Engineer: Our starting design is a 66-residue minibinder against a putative bacterial hydrolase of the HD superfamily.

Target: MEADRLKSIARRTYISDNSRRENSAEHSWHFALGVLLLREYGSEIDTFRALQMAIIHDLVEIDAGDTFAYDTAGLASKTERENAAADRLFGMLPDDQKTEFRALWQEFESNESAEAKFALAIDRLCPILLNYTTGGRAWRENGVSAAQVVEINGAATNGAPEVQKFIAALIRCAIDEEILPRE

Starting binder: MTKEEKEAIRRMFRAAKRKAEEGNPLLFQWFADFLLSMGGDAFSDIFSDDGESYDDFIEEAKKYSQ

Backbone model:
């Protein structure tokens, strides 16, 4: 019931055929698929735990909304909004599941475990693939520059070094083809 | 693009092709839209030294789009 509301949260990224914006449930599915397909690039991680994080990580957006990665004003309030959402949404669960889901969400947000670090790299790859495939539409519409994309996708992708190299090359392709504006 | 940047893309493509040849085409299918959107000139710039042509890629992508 509550989880279905994630399908109503529109992200700024377009789906690959450019027909509409991706919703947060679709992002979570795409992220989870990426975890499964690229699990060999996670060094000795518990793939199931990374998958669990991918599936549940954006449930807080039901209350908090999606915060665009390049929106510095929105990012300033994100932590408070998401903590309140986590308290409400996971608080609906029986005590053992509440503790489990809260811990999974917090592990992903803290980005300290090998599983969380790997998951974050995949989470960052997914919108880059979509933005490239849709000709940079979301980047142009939102005034996102190459410097901004490079900045947020550097250290955040350290948890999967081979994926990080691929992400860096994707960004270079986008720049060279003028899909991602240099300014 | 640098040699290292081209090689990063080549390695991922080779991994995807290997998995598809072993019976699991999902990784290849996942990246095919990216490679198709790249266009023939950019594809050739990256893959010419690797012996892969855009026309061959297009034919291979058709096998997994069904």
């Amino acid at each position: 019931m509550e989880a279905d509301r994630l399908k109503s949260i529109a992200r700024r990224t377009y789906i690959s055929d450019n027909s509409r914006r991706e919703n947060s449930a679709e992002h979570s599915w795409h992220f989870a698929l990426g975890v499964l397909l690229l699990r060999e690039y996670g060094s000795e991680i518990d793939t199931f735990r990374a998958l669990q994080m991918a599936i549940i990580h954006d449930l807080v957006e039901i209350d908090a909304g999606d915060t665009f990665a390049y929106d510095t004003a929105g990012l300033a309030s994100k932590t408070e909004r998401e903590n309140a959402a986590a308290d409400r949404l996971f608080g609906m669960l029986p005590d053992d599941q509440k503790t489990e889901f809260r811990a999974l969400w917090q592990e992903f947000e803290s980005n300290e475990s090998a599983e969380a670090k790997f998951a974050l790299a995949i989470d960052r790859l997914c919108p880059i693939l979509l933005n490239y495939t849709t000709g940079g539409r979301a980047w142009r519409e939102n005034g996102v520059s190459a410097a901004q994309v490079v900045e947020i996708n550097g250290a955040a992708t350290n948890g999967a070094p081979e994926v990080q190299k691929f992400i860096a090359a994707l960004i270079r392709c986008a720049i060279d083809e003028e899909i991602l504006p240099r300014e | 693009m640098t040699k290292e940047e081209k090689e990063a893309i080549r390695r991922m493509f080779r991994a995807a092709k290997r998995k598809a040849e072993e019976g699991n085409p999902l990784l290849f299918q996942w990246f095919a839209d990216f490679l198709l959107s790249m266009g023939g000139d950019a594809f050739s710039d990256i893959f010419s030294d690797d012996g892969e042509s855009y026309d061959d890629f297009i034919e291979e992508a058709k096998k997994y789009s069904q």

How does it sit?

Analyst: Its first two helices lie against a largely helical surface. Binder Ile9, Met12, Trp30, Phe31 and Phe34 cover a hydrophobic patch including target Leu38, Leu129 and Phe166, bordered by salt bridges. Every structure and binding effect here is computed, not measured.

Engineer: What does the mutant Ala8Tyr+Leu26Phe do?

Analyst: It is computed to be unfavorable. Tyr8 adds a hydrogen bond to target Lys165, and Phe26 reaches target Leu33 as well as Leu37. Those added contacts leave the decline unexplained, and the start remains the working design.

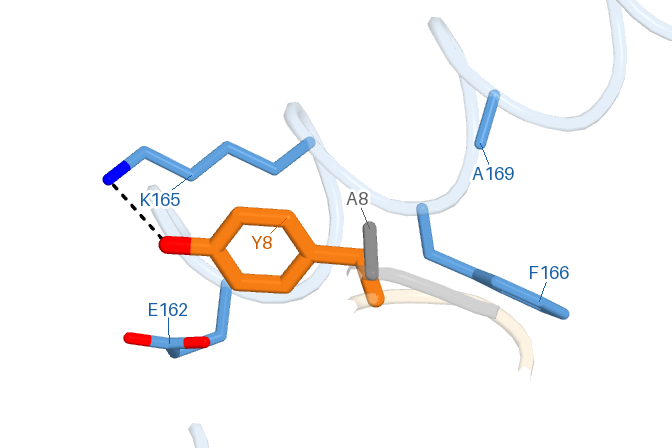
Ala8Tyr near target Lys165 and Phe166, with the old side chain gray, the new one orange and target residues blue. Each close-up shows one of several predicted models, with close polar atoms joined by dashes; only those that persist from model to model count as bonds in the text.

Engineer: And Glu5Gln+Leu26Ala?

Analyst: The calculation strongly disfavors it and gives no reliable placement. Gln5 lacks the charge that paired with target Arg172, while alanine shortens a side chain that rested on target Leu37. Either could matter.

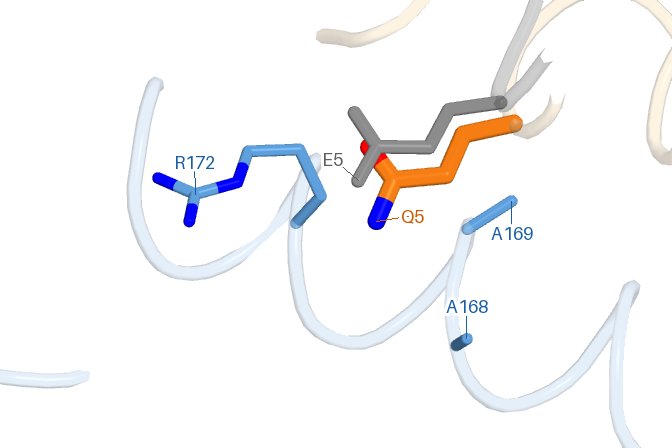
Glu5Gln beside target Ala169 and Arg172.

Engineer: How about Met1Glu+Ala8Tyr+Trp30Gln?

Analyst: That is computed to be very unfavorable, with an uncertain pose. Trp30 lay against target Leu37, Leu38 and Leu129, and Met1 against target Ala169 and Cys173. Polar replacements probably suit such surfaces poorly, though no swap is isolated.

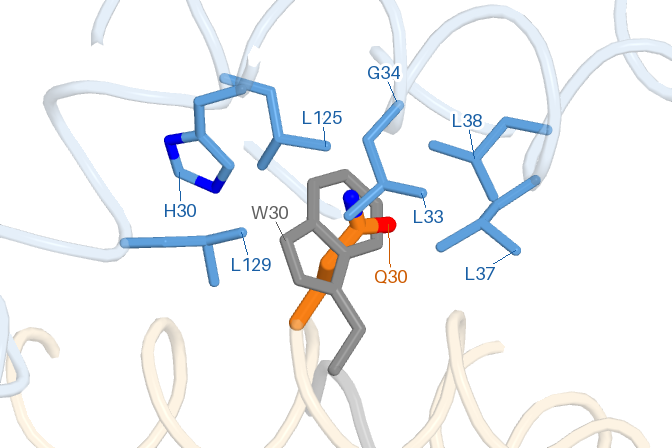
Trp30Gln, overlaid on the earlier design's pose, near target His30, Leu37 and Leu129.

Engineer: What about Glu5Ala+Arg18Met?

Analyst: The calculation is about neutral, so the working design stays. Salt bridges to target Arg172 and Glu40 disappear, while binder Phe13 and Leu27 gain hydrophobic contacts. Those bridges seem dispensable, or the new packing compensates.

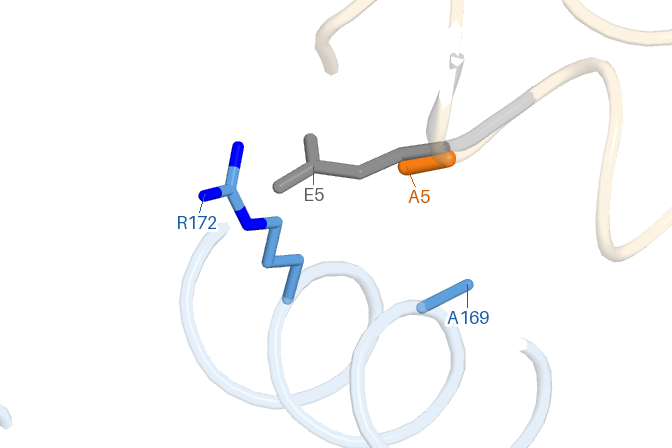
Glu5Ala beside target Ala169 and Arg172.

Engineer: Arg18Lys+Phe34Lys?

Analyst: It is heavily disfavored by the calculation, with no dependable pose. Position 18 keeps its charge, so the likelier cause is lysine replacing a ring nestled among target Leu129, Tyr132, Phe166 and Leu170. Burying charge is costly.

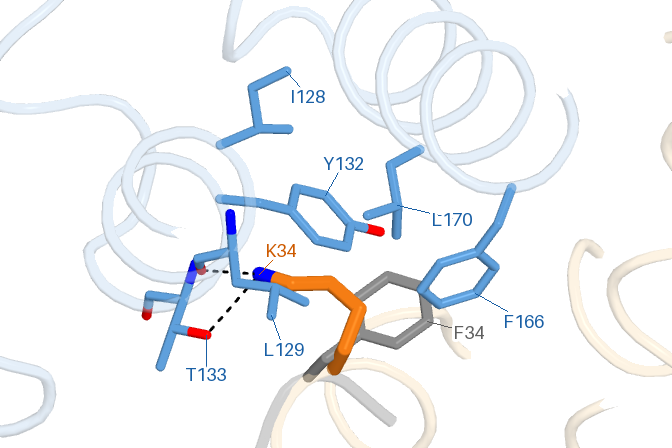
Phe34Lys among target Leu129, Tyr132, Phe166 and Leu170.

Engineer: How does Ile9Glu+Ile46Leu fare?

Analyst: This mutant is computed to be highly unfavorable and cannot be placed reliably. Ile46 only grazed target Cys173, whereas Ile9 sat on target Phe166 and Ala169, probably a poor home for a carboxylate.

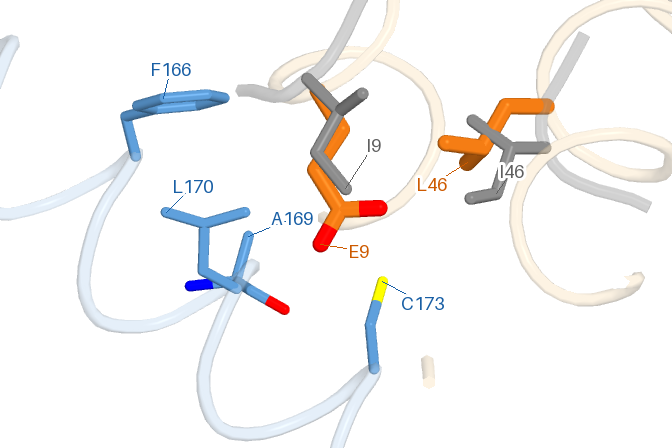
Ile9Glu+Ile46Leu, overlaid on the earlier design's pose, near target Phe166, Ala169 and Cys173.

Engineer: And Trp30Phe+Ala42Lys?

Analyst: The pair is favored by the calculation and becomes the working design. Phe30 gives up tryptophan's hydrogen bond to target His30 but stays on target Leu37 and Leu129 and adds Leu33. In the third helix, Lys42 reaches a salt bridge with target Asp176. Ring fit, charge pairing or both may help.

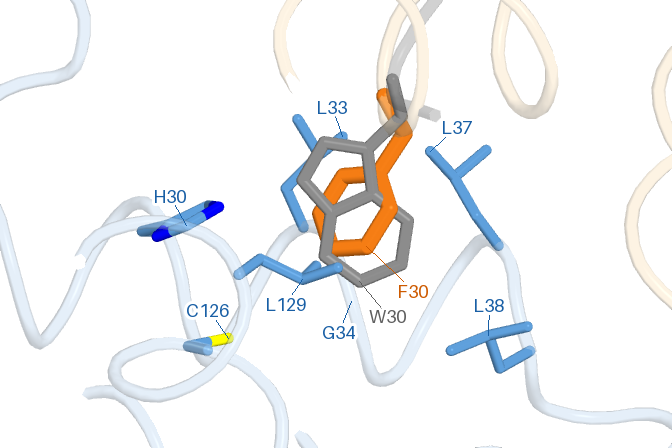
Trp30Phe among target His30, Leu33, Leu37 and Leu129.

Engineer: What happens with Leu27Met+Phe30Pro+Ile46Trp?

Analyst: It is computed to be very unfavorable, leaving the pose unresolved. Proline removes the ring from target Leu37 and Leu129 and may distort the second helix. Changing Leu27, which touched target Leu37 and Leu38, or enlarging position 46 could contribute.

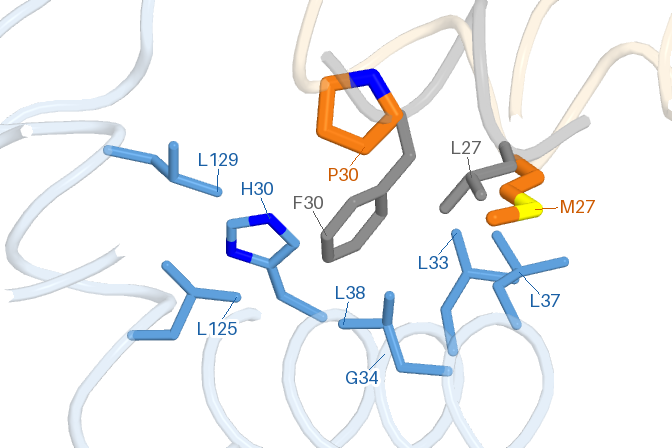
Phe30Pro and Leu27Met, overlaid on the earlier design's pose, near target Leu37, Leu38 and Leu129.

Engineer: Lys19Gln+Met38Trp?

Analyst: The calculation strongly disfavors it. Trp38 gains packing and a hydrogen bond with target Tyr132, but position 19's salt bridge to target Glu40 becomes a hydrogen bond. Binder Asp33 and Ser37 lose packing on target Ser16 and Thr133. Other salt bridges form, so the contacts explain this only partly.

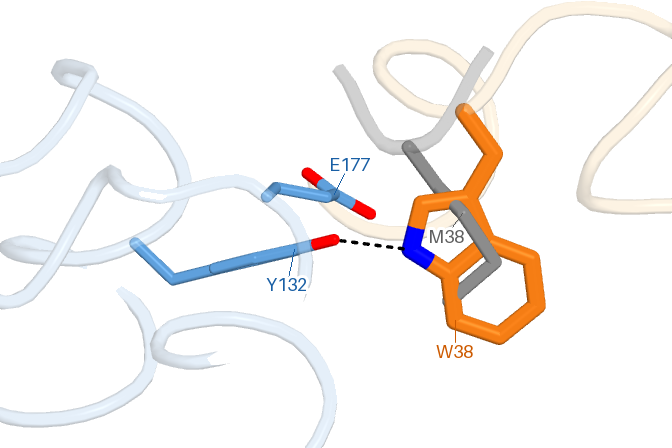
Met38Trp near target Tyr132 and Glu177.

Engineer: How about Glu5Ser+Ala8Pro+Arg11Met?

Analyst: Those swaps are computed to be markedly unfavorable. Ser5 leaves target Arg172, Met11 loses the salt bridge to target Glu162, and binder Lys42 loses its own to target Asp176. Pro8 still touches target Lys165 but may bend the first helix.

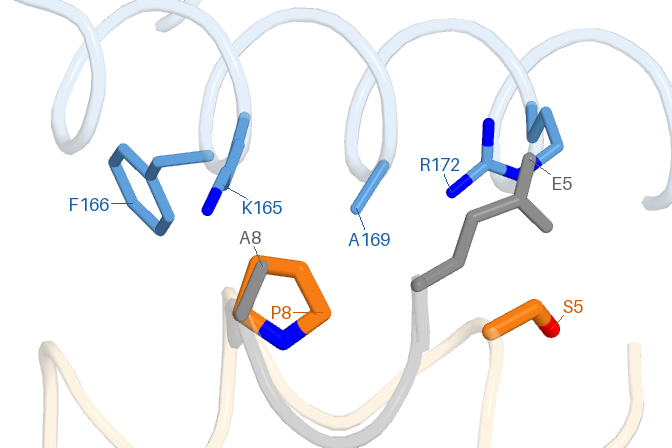
Ala8Pro and Glu5Ser near target Lys165, Ala169 and Arg172.

Engineer: And Met12Phe+Ala15Thr+Leu35Tyr?

Analyst: This combination is computed to be favorable, and the working design takes all three. Phe12 keeps methionine's contacts with target Leu38, Tyr41 and Phe166 and extends to Glu162 and Val163. The broader ring plausibly fills that space better. Thr15 and Tyr35 only brush the target, but may share the credit.

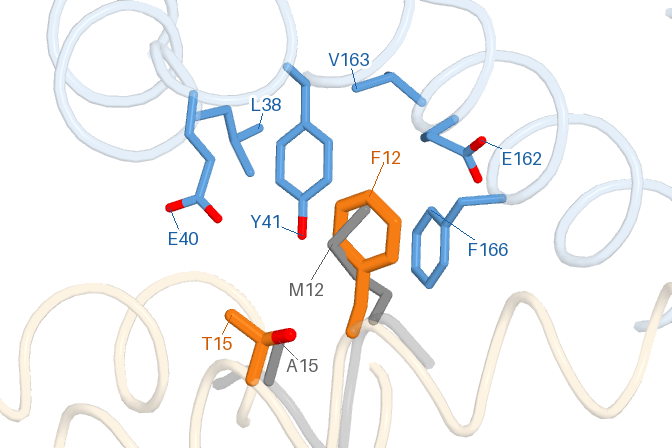
Met12Phe and Ala15Thr near target Leu38, Tyr41, Val163 and Phe166.

Engineer: What does Phe31His+Met38Leu do?

Analyst: It is sharply disfavored by the calculation, with no trustworthy pose. Met38 hardly met target Tyr132, but Phe31 lay among target Leu38, Leu125, Leu129 and Phe166. Histidine's polar ring probably suits that setting poorly.

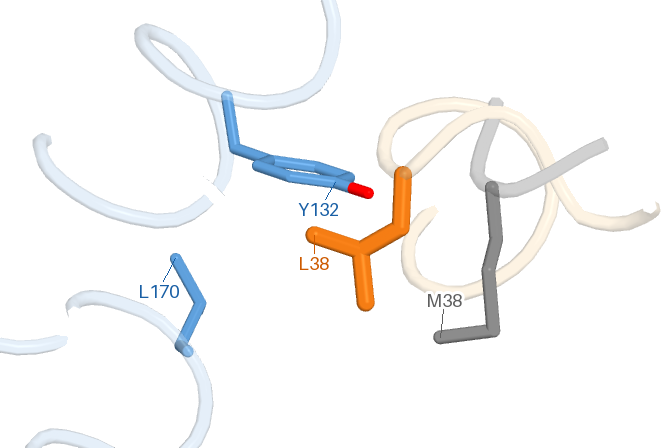
Met38Leu, overlaid on the earlier design's pose, near target Tyr132 and Leu170.

Engineer: Glu5Gln+Phe30Leu?

Analyst: The result is computed to be very unfavorable, and placement is uncertain. Leucine may not cover target His30, Leu33 and Leu37 as a flat ring does. However, both mutants carrying Gln5 fare badly, so that swap remains a suspect.

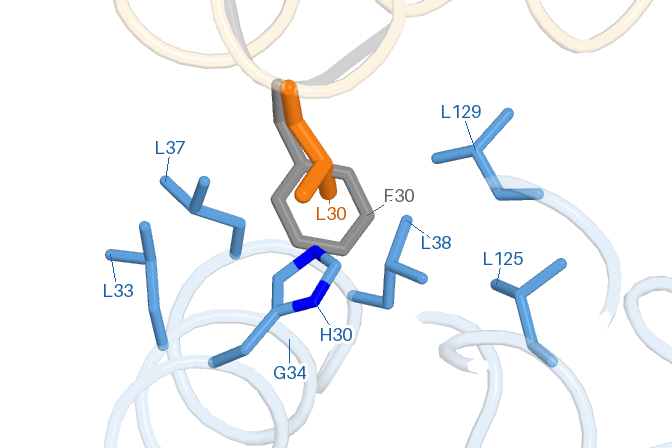
Phe30Leu among target His30, Leu33, Leu37 and Leu129.

Engineer: What about Leu27Val+Tyr35Leu?

Analyst: The calculation disfavors it by a wide margin. The shorter Val27 keeps target Leu37 but loses Leu38, and Leu35 gives up a faint touch on target Phe166. These losses seem small for the effect; valine's weaker helix preference might contribute.

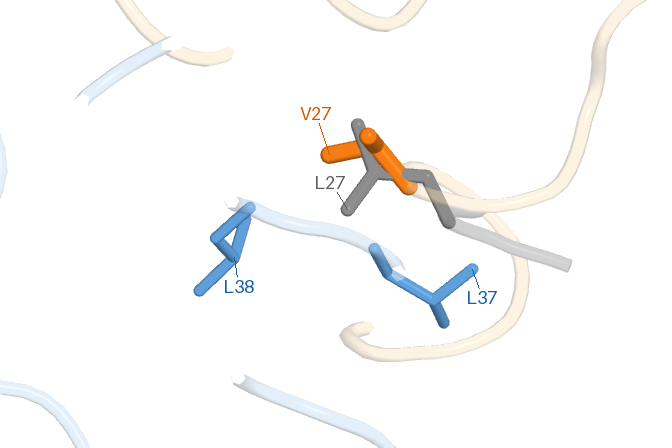
Leu27Val beside target Leu37 and Leu38.

Engineer: And Phe31Tyr+Phe34Tyr?

Analyst: That is computed to be strongly unfavorable, without a settled pose. Both rings lay against target Leu129 and Phe166, where added hydroxyls may lack room or hydrogen-bond partners.

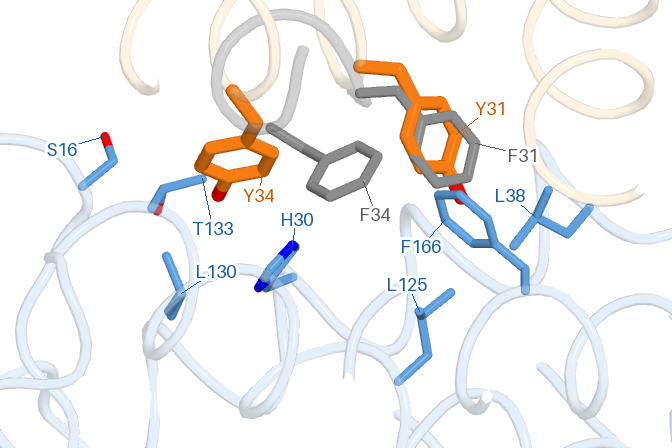
Phe31Tyr+Phe34Tyr near target Leu38, Leu125, Thr133 and Phe166.

Engineer: How does Asp33Glu+Phe34Tyr fare?

Analyst: It too is heavily disfavored by the calculation and lacks a reliable pose. Tyr34 recurs, suggesting its hydroxyl is a problem, though lengthening Asp33 could also disrupt its hydrogen bond to target Ser16.

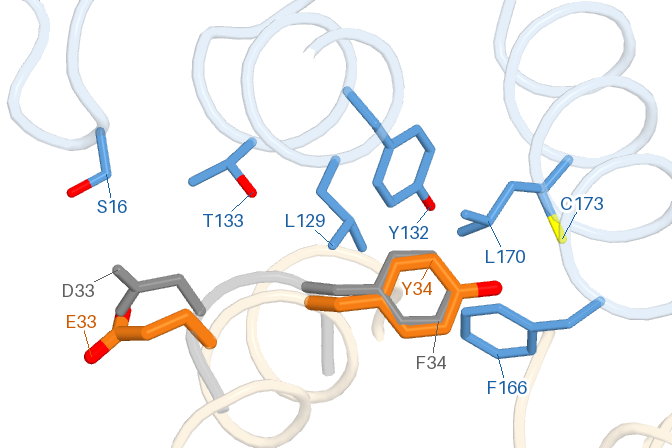
Asp33Glu+Phe34Tyr near target Ser16, Leu129, Tyr132 and Phe166.

Engineer: Asp33Leu+Tyr35Leu?

Analyst: This pair is computed to be very unfavorable. Leu33 trades the hydrogen bond to target Ser16 for packing on target Thr133. Both mutants restoring Leu35 fare badly, so Tyr35 may matter more than its slight contact suggests, perhaps by supporting the binder's fold.

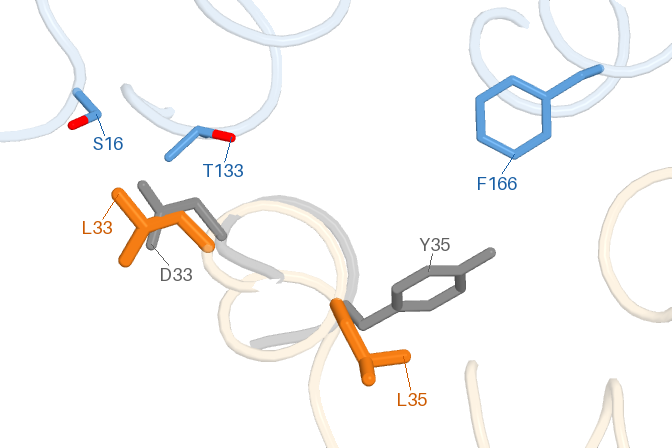
Asp33Leu+Tyr35Leu near target Ser16, Thr133 and Phe166.

Engineer: What about Ser44Asn+Ser65Val?

Analyst: The calculation favors it, and both swaps join the working design. Position 44 in the third helix and position 65 in the tail make no persistent target contact before or after, so the interface does not explain the gain.

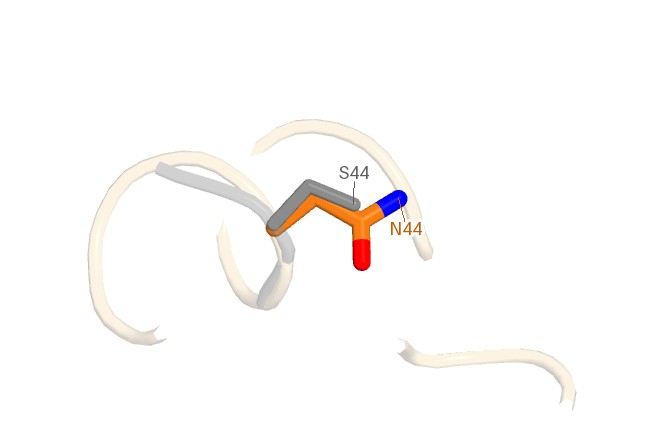
Ser44Asn, with no target residue close enough to be drawn.

Engineer: Which design comes out best overall?

Analyst: That one, carrying Met12Phe+Ala15Thr+Trp30Phe+Leu35Tyr+Ala42Lys+Ser44Asn+Ser65Val. It is computed to be far more favorable than the start, with a confidently predicted interface.

Final binder: MTKEEKEAIRRFFRTAKRKAEEGNPLLFQFFADFYLSMGGDKFNDIFSDDGESYDDFIEEAKKYVQ

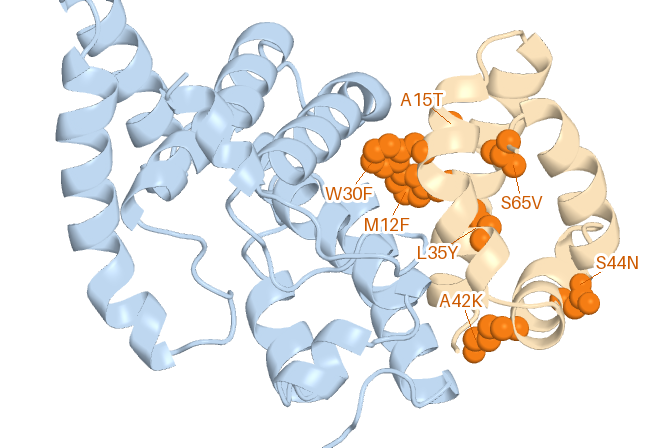
The final complex, with the target pale blue, the binder pale orange and side chains that differ from the start as orange spheres.

Engineer: So what does this target want from a binder?

Analyst: The predictions favor a hydrophobic core, with binder phenylalanines at 12, 30, 31 and 34, plus Ile9, Leu26 and Leu27, covering the surface around target Leu37, Leu38, Leu129 and Phe166. At the edges they favor keeping binder Lys19 near target Glu40, Asp33 near target Ser16 and Lys42 near target Asp176, with Tyr35 beside the core. The binder's starting salt bridges from positions 5 and 18 look less important.

They argue against charged or polar groups in the core, even tyrosine's hydroxyl, against shortening its leucines, and against proline in the contacting helices. Extra contacts alone do not ensure better predicted binding, and because every mutant combines swaps, each single-position preference remains an inference.